# Nanobody variants against a Bacillales monooxygenase

Target, a monooxygenase from Bacillales (possibly a single domain): MIITHAELQVNPAKEEEFLAEIRTLIAASKQEEGNVDYSLKRDVENPNHFTMIEMWKDMDAVQSHNNSEHFKAFGAKAQAFLAGPLAVRMFEGQELKLS

Starting nanobody, numbered sequentially along the chain: QWQLVESGGGLVQAGGSLRLSCTASGWISMGYNLGWYRQTAGNEREWVALISIFGIAMYADSVKGRFTISRDNAKNTVYLQMNSLKPEDTAVYYCTASYSSSYRDRDRRYWGQGTPVTVSS

Computed backbone of the complex, before any changes:
């Protein structure tokens, strides 16, 4: 399983536009076959920073997501509301099962 | 596992054009910024261009208006279209992947093997 933390720096004057577009991205991304989870979090200490927490079955699923029409559509608009480049961390692992 | 593999280098006359390609594989294909540096003999590597996963491009002043960077996320490939080439553009061109983070860790940069470009007068 692949876990992605994608950090987004949002221009505070454009937050409403960002949230409208990111909701569309989230809804479509959750419908992808390889998606396990796709959720947006706000940084409490830096409220202009958001992190998308993503869980994918494998790297092929991540690549499929990056090539999807909903990802490209969000990307085409990103310059209007992102204040900096996307910062991404990726991890490979398994969810621990408590027994 | 990751790889950065450059291609498209060669010999070209001044005023000509060349297109470099770099294919990323493994987790590095999800590297935030893909780009190009170049190096002449006896000098440090010089930044040329970078492009984000969303296609936001940045260029060194020395290449602005002549070079265009693009990426194809379906192929995990970054391209450098080099037009109006000058003898000063002669260098080994390195594909690079990097990310910038607000975490405590500093930026990290990964390098390909390089592809030589020679611009003759």
């Amino acid at each position: 399983m692949i876990i992605t933390h994608a950090e987004l720096q949002v221009n505070p004057a454009k937050e409403e536009e960002f949230l409208a577009e990111i909701r569309t991205l989230i809804a479509a991304s959750k419908q992808e076959e390889g998606n396990v989870d796709y959720s947006l979090k706000r940084d409490v200490e830096n409220p202009n920073h958001f992190t998308m927490i993503e869980m994918w079955k494998d790297m092929d699923a991540v690549q499929s997501h990056n090539n999807s029409e909903h990802f490209k559509a969000f990307g085409a608009k990103a310059q209007a509301f992102l204040a900096g480049p996307l910062a991404v961390r990726m991890f490979e692992g398994q969810e621990l099962k408590l027994s | 596992q990751w790889q950065l593999v450059e291609s498209g280098g060669g010999l070209v006359q001044a005023g000509g054009s060349l297109r470099l390609s770099c294919t990323a594989s493994g987790w590095i294909s999800m590297g935030y910024n893909l780009g190009w540096y170049r190096q002449t003999a006896g000098n440090e590597r010089e930044w040329v261009a970078l492009i984000s996963i969303f296609g936001i491009a940045m260029y060194a002043d020395s290449v602005k208006g002549r070079f265009t960077i693009s990426r194809d996320n379906a192929k995990n490939t970054v391209y450098l279209q080099m037009n109006s080439l000058k003898p000063e553009d002669t260098a080994v061109y390195y594909c690079t992947a990097s990310y910038s983070s607000s975490y405590r860790d500093r930026d990290r940069r990964y390098w390909g093997q390089g592809t030589p470009v020679t611009v003759s007068s």

All structures and effects on binding described here were computed predictions, and none was measured.

## CDR1 and CDR3 near the target's V88

In silico, the mutant with Y to W at position 32 lost affinity relative to the starting design. In the binder's CDR1, Y32 had only grazed V88, a strand residue of the target. With tryptophan the binder could not be placed reliably, so there were no new contacts to compare. The larger ring may have been hard to accommodate.

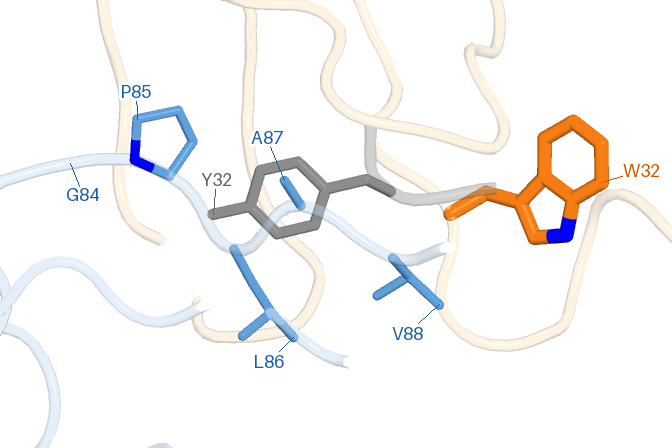
Y to W at binder position 32, with the old side chain in gray, the new one in orange and target residues G84 to V88 in blue. These views use one predicted model apiece and draw its polar contacts as dashes; the text goes by what most predictions agree on, which may be fewer bonds.

Y to N at position 32, together with Y to L at position 99, appeared to compromise predicted binding. Both tyrosines, the second in CDR3, had lightly touched the target's V88, and the mutant had no dependable bound structure. Two aromatic rings were removed at once, so the loss could not be assigned to either edit.

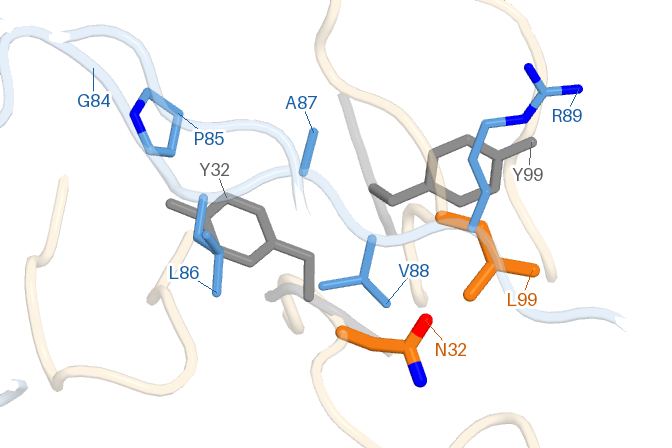
Y to N at binder position 32 and Y to L at position 99, beside target residues G84 to R89.

The next edit was Y to R at position 99, and the result was modelled as a looser binder than the start. The tyrosine's faint contact with the target's V88 gave way to an uncertain placement of the whole binder. A positive charge near the target's R89 could have been unfavorable, though no contact confirmed this.

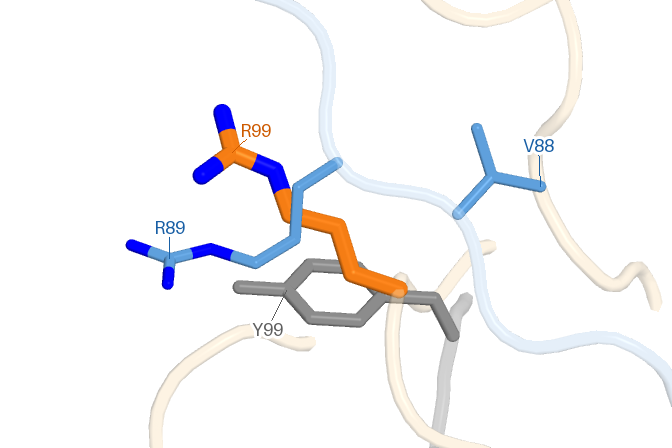
Y to R at binder position 99, with target residues V88 and R89.

With Y to R at position 32 installed, the mutant was predicted to be an inferior binder. It gave no trustworthy complex to set against the light touch of Y32 on the target's V88. Since both tryptophan and arginine fell short, tyrosine may have suited this site in shape, or supported its own loop. The start remained the best design so far.

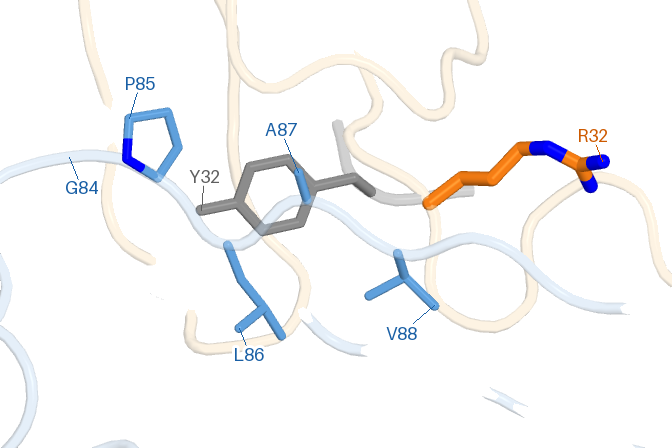
Y to R at binder position 32, with target residues G84 to V88.

## The target's helical face

For M to I at position 30, the predicted call was enhanced binding. In CDR1, M30 had rested against the target's helical M59 and V62 and its strand residue M90. Isoleucine kept those partners and added Q63, while the binder's Y32 settled against the target's N66 and V88. A shorter, branched hydrophobic side chain may have let the loop sit closer. This mutant became the best design so far.

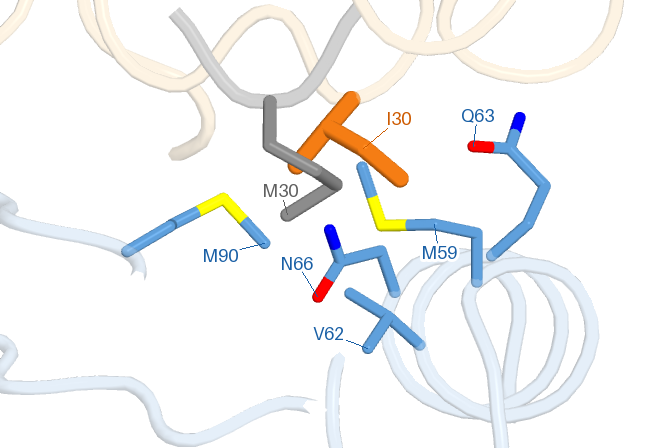
M to I at binder position 30, among target residues M59, V62, Q63, N66 and M90.

Computed affinity declined with F to L at position 54, relative to the best design so far. In CDR2, F54 had nestled among the target's helical F71, F74, G75 and A78 and its loop residues L82 and L86. Leucine reached only F71, F74 and G75, and the binder's Y32 lost the target's N66. Although still hydrophobic, leucine was probably too small to span the patch from helix to loop.

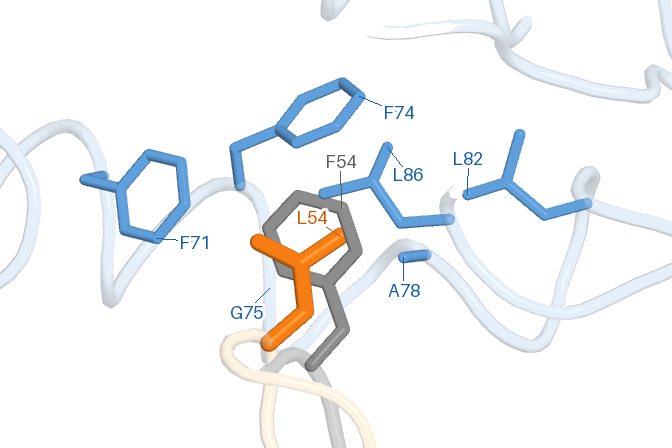
F to L at binder position 54, with target residues F71, F74, G75, A78, L82 and L86.

## The target's backbone at L86 and V88

By prediction, N to W at position 33 compromised binding severely. The binder's N33, in CDR1, had formed a hydrogen bond to the backbone of the target's L86, and the tryptophan mutant found no convincing way to dock. A small amide can approach a backbone closely, whereas a bulky indole probably both broke that bond and crowded the site.

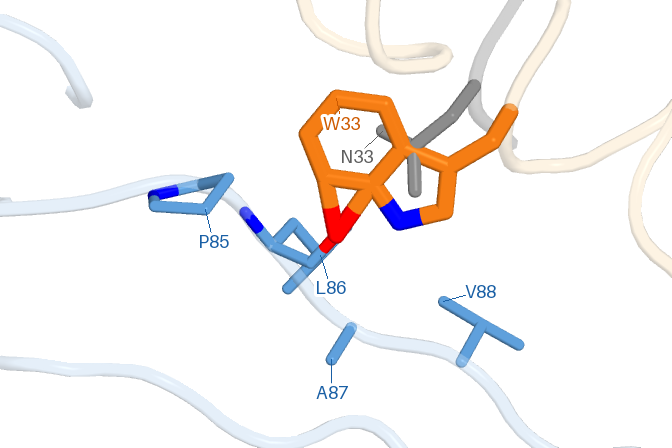
N to W at binder position 33, beside target residues P85 to V88.

The edit S to D at position 100 gave a binder modelled as about as tight as the best design so far. In CDR3, S100 had shared a main-chain hydrogen bond with the target's V88. Aspartate merely brushed A87 and V88, and the binder's Y32 came away from the target's N66. The contacts did not explain why these losses cost so little. The edit was not kept.

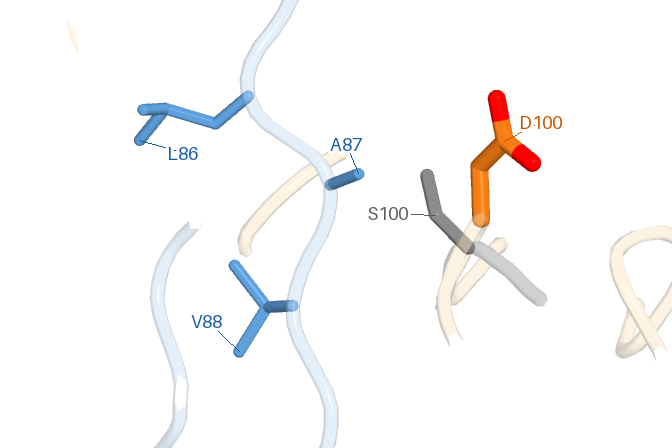
S to D at binder position 100, with target residues L86, A87 and V88.

## CDR2 at the hydrophobic patch and adjoining loop

With F to Q at position 54 in place, the mutant was expected to be a far inferior binder. Phenylalanine had covered the target's patch around F71, F74, L82 and L86, but glutamine left the binding mode unresolved. A polar amide is a poor partner for such nonpolar side chains, which may be why it fared so badly.

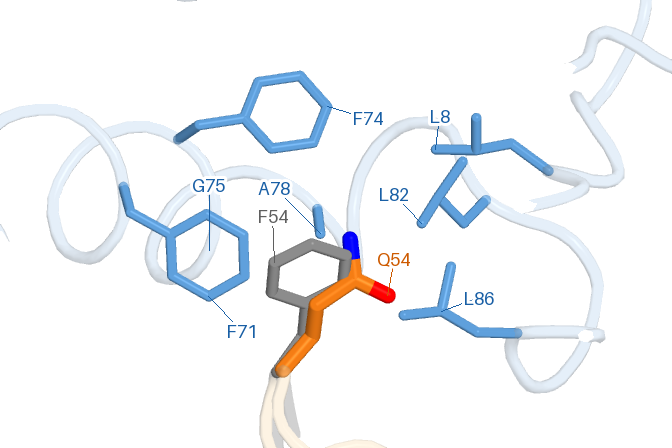
F to Q at binder position 54, laid onto the earlier design's pose, with target residues including L8, F71, F74, L82 and L86.

For S to D at position 52, the prediction was stronger binding. The serine, in CDR2, had made no consistent contact with the target. Aspartate lay against the target's P85 and L86 and hydrogen-bonded to the L86 backbone, while the binder's I56 gained contact with the target's G84 and P85. A short carboxylate can accept a bond from a backbone amide, and here it may have drawn CDR2 toward the loop. The edit was carried forward alongside I30.

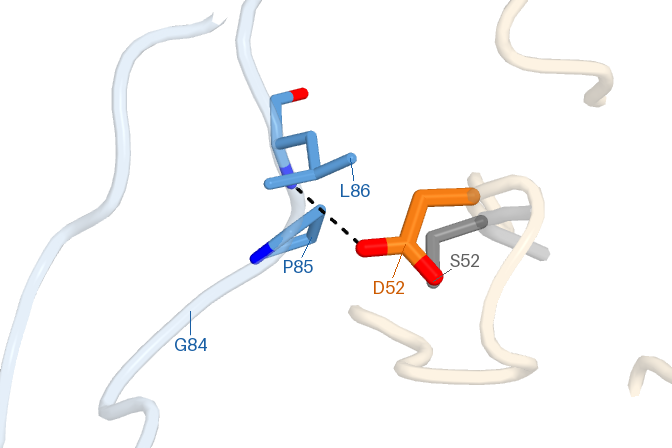
S to D at binder position 52, beside target residues G84, P85 and L86.

In silico, D to L at position 52 sent affinity far below that of the best design so far. Aspartate had engaged the target's P85 and L86, whereas leucine yielded no credible complex. Its side chain cannot form hydrogen bonds, and its branched, nonpolar bulk was probably unwelcome so near the target's backbone.

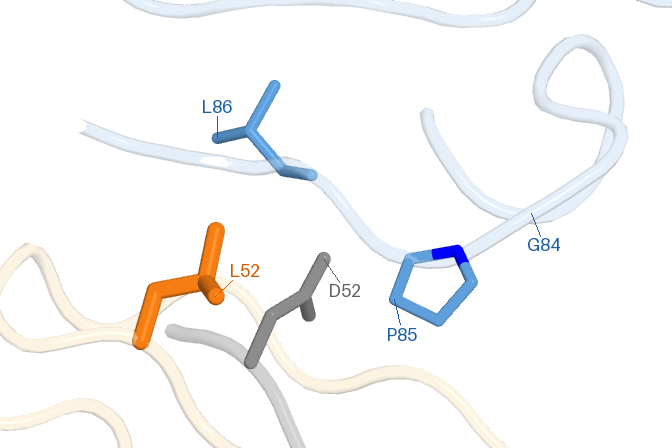
D to L at binder position 52, beside target residues G84, P85 and L86.

## CDR1 and CDR3 along the helix and strand

I to M at position 30, combined with S to G at position 98, appeared to boost predicted binding. In the best design so far, I30 had leaned on the target's M59 and V62, while the restored methionine met M59, Q63 and M90. In CDR3, S98 had lacked a stable target contact, and glycine just reached the target's V88.

Glycine may have let CDR3 adopt a more suitable backbone shape. However, neither edit was tested alone in this background, so neither could take the credit, even though isoleucine had been favored earlier. Both were carried forward with D52.

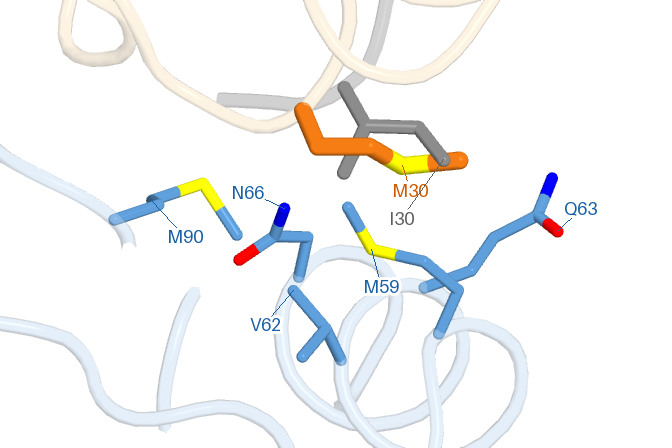
I to M at binder position 30, among target residues M59, V62, Q63, N66 and M90.

## CDR2 and CDR3 around the target's P85 loop

The next edit, D to E at position 52, produced a binder modelled as looser than the best design so far. Glutamate preserved aspartate's contact with the target's P85 and its hydrogen bond to the L86 backbone, and it also pressed against L86. The binder's I56, however, lost the target's A78 and G84. The extra methylene may have held CDR2 farther out, preserving the bond at a neighbor's expense.

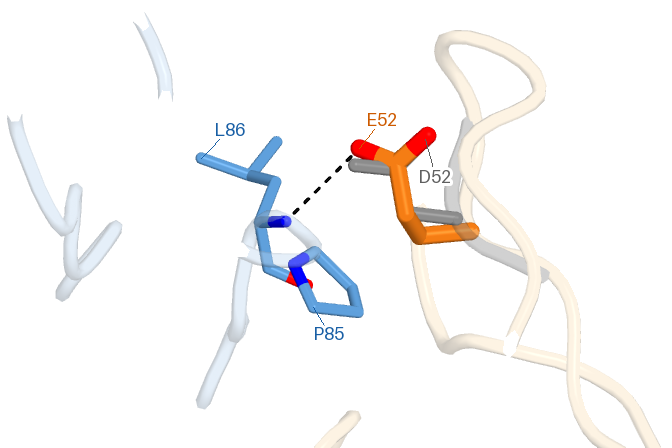
D to E at binder position 52, with target residues P85 and L86.

With F to E at position 54 and Y to F at position 99 installed, the mutant was predicted to bind far more weakly. F54 had filled the target's hydrophobic patch. Y99 by then lay along the target's A87, V88 and R89, with a main-chain hydrogen bond to V88. The mutant could not be positioned with any certainty. Burying a charge in the patch was a plausible cause, given the glutamine result, but removal of the tyrosine hydroxyl was never tested alone.

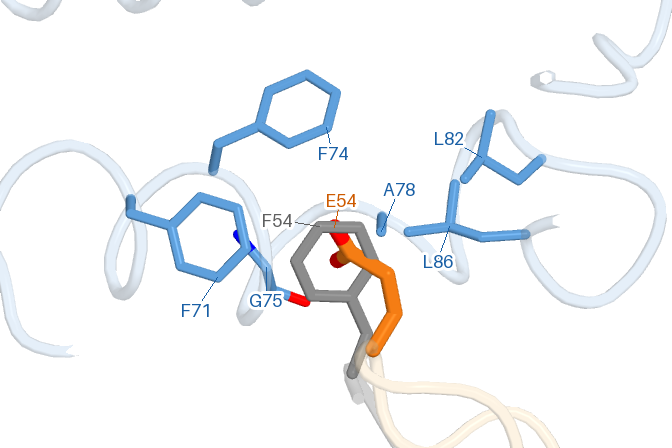
F to E at binder position 54, laid onto the earlier design's pose, with target residues F71, F74, G75, A78, L82 and L86.

For D to G at position 52, the predicted call was little change in binding. Glycine gave up the hydrogen bond to the target's L86 and only skimmed P85. The binder's I53 and F54 also lost the target's N66 and L82, respectively. The bond therefore seemed dispensable in this background, and avoiding bulk may have mattered more. The contacts did not explain why glycine matched aspartate when serine had earlier trailed it. D52 stayed.

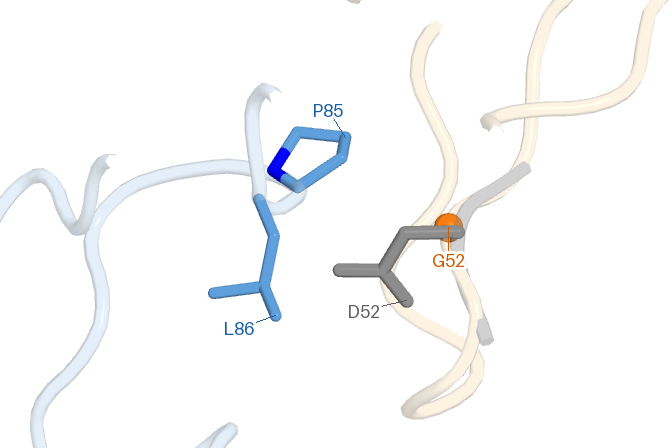
D to G at binder position 52, with target residues P85 and L86.

Computed affinity with S to F at position 101 was on par with the best design so far. In CDR3, S101 had hydrogen-bonded to the target's Q9 and touched P85, while phenylalanine made no lasting target contact. The serine's interactions apparently contributed little, and the ring may have pointed clear of the interface. The edit was not adopted.

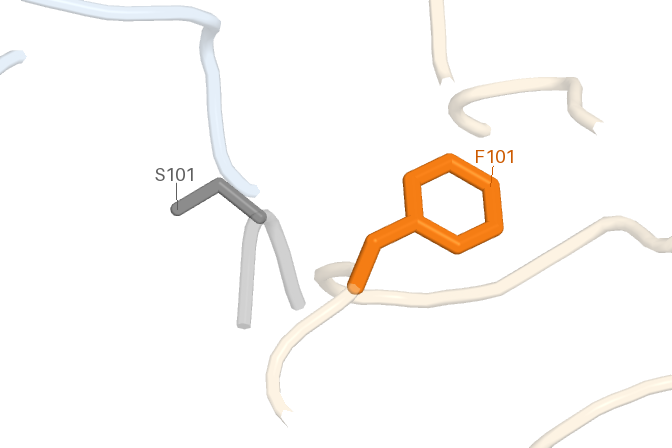
S to F at binder position 101, with the old binder laid onto the new pose and no target residue near enough to draw.

By prediction, M to F at position 58 weakened binding. In CDR2, M58 had rested on the target's P85, and phenylalanine touched G84 as well. Meanwhile, the binder's I56 lost the target's L82, G84 and P85. The rigid ring may have displaced this neighbor, costing more packing than it added. Methionine was retained.

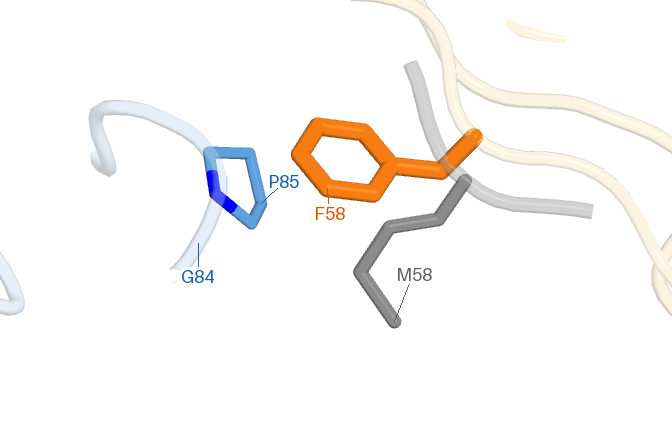
M to F at binder position 58, with target residues G84 and P85.

## The whole interface

The best design overall came from the paired edits at positions 30 and 98. Because position 30 had returned to methionine, it differed from the start only by S to D at position 52 and S to G at position 98. It was predicted to bind far better than the start, with moderate confidence in the modelled interface.

Its sequence: QWQLVESGGGLVQAGGSLRLSCTASGWISMGYNLGWYRQTAGNEREWVALIDIFGIAMYADSVKGRFTISRDNAKNTVYLQMNSLKPEDTAVYYCTAGYSSSYRDRDRRYWGQGTPVTVSS

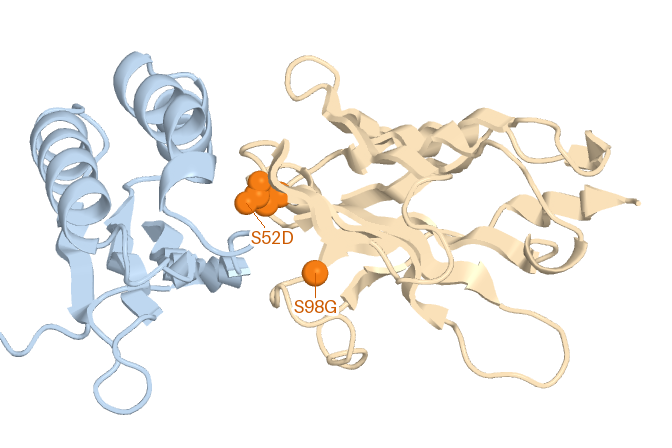
The whole final complex, with the target in pale blue, the binder in pale orange and side chains that differ from the start as orange spheres.

The predictions favored a binder anchored by a large aromatic side chain at position 54, where phenylalanine bridged the target's F71 and F74 helix and its L82 and L86 loop. The binder's I53 and I56 extended that hydrophobic surface, while L50 and M58 joined I56 around the target's P85. Beside the target's L86 backbone, compact residues were preferred: asparagine at binder position 33, and aspartate at 52, where glycine did about as well.

In CDR1, the predictions favored a hydrophobic residue at position 30 against the target's M59, either isoleucine or, together with G98, methionine. Tyrosines at binder positions 32 and 99 covered the target's strand around V88, while positions 100 and 101 each tolerated the one replacement tried.

The changes to avoid, by these predictions, were a smaller or polar residue at binder position 54, added bulk at 32, 33, 52 or 58, and arginine in place of either tyrosine. Edits that gained a contact of their own while pulling I56 away from the target were also disfavored.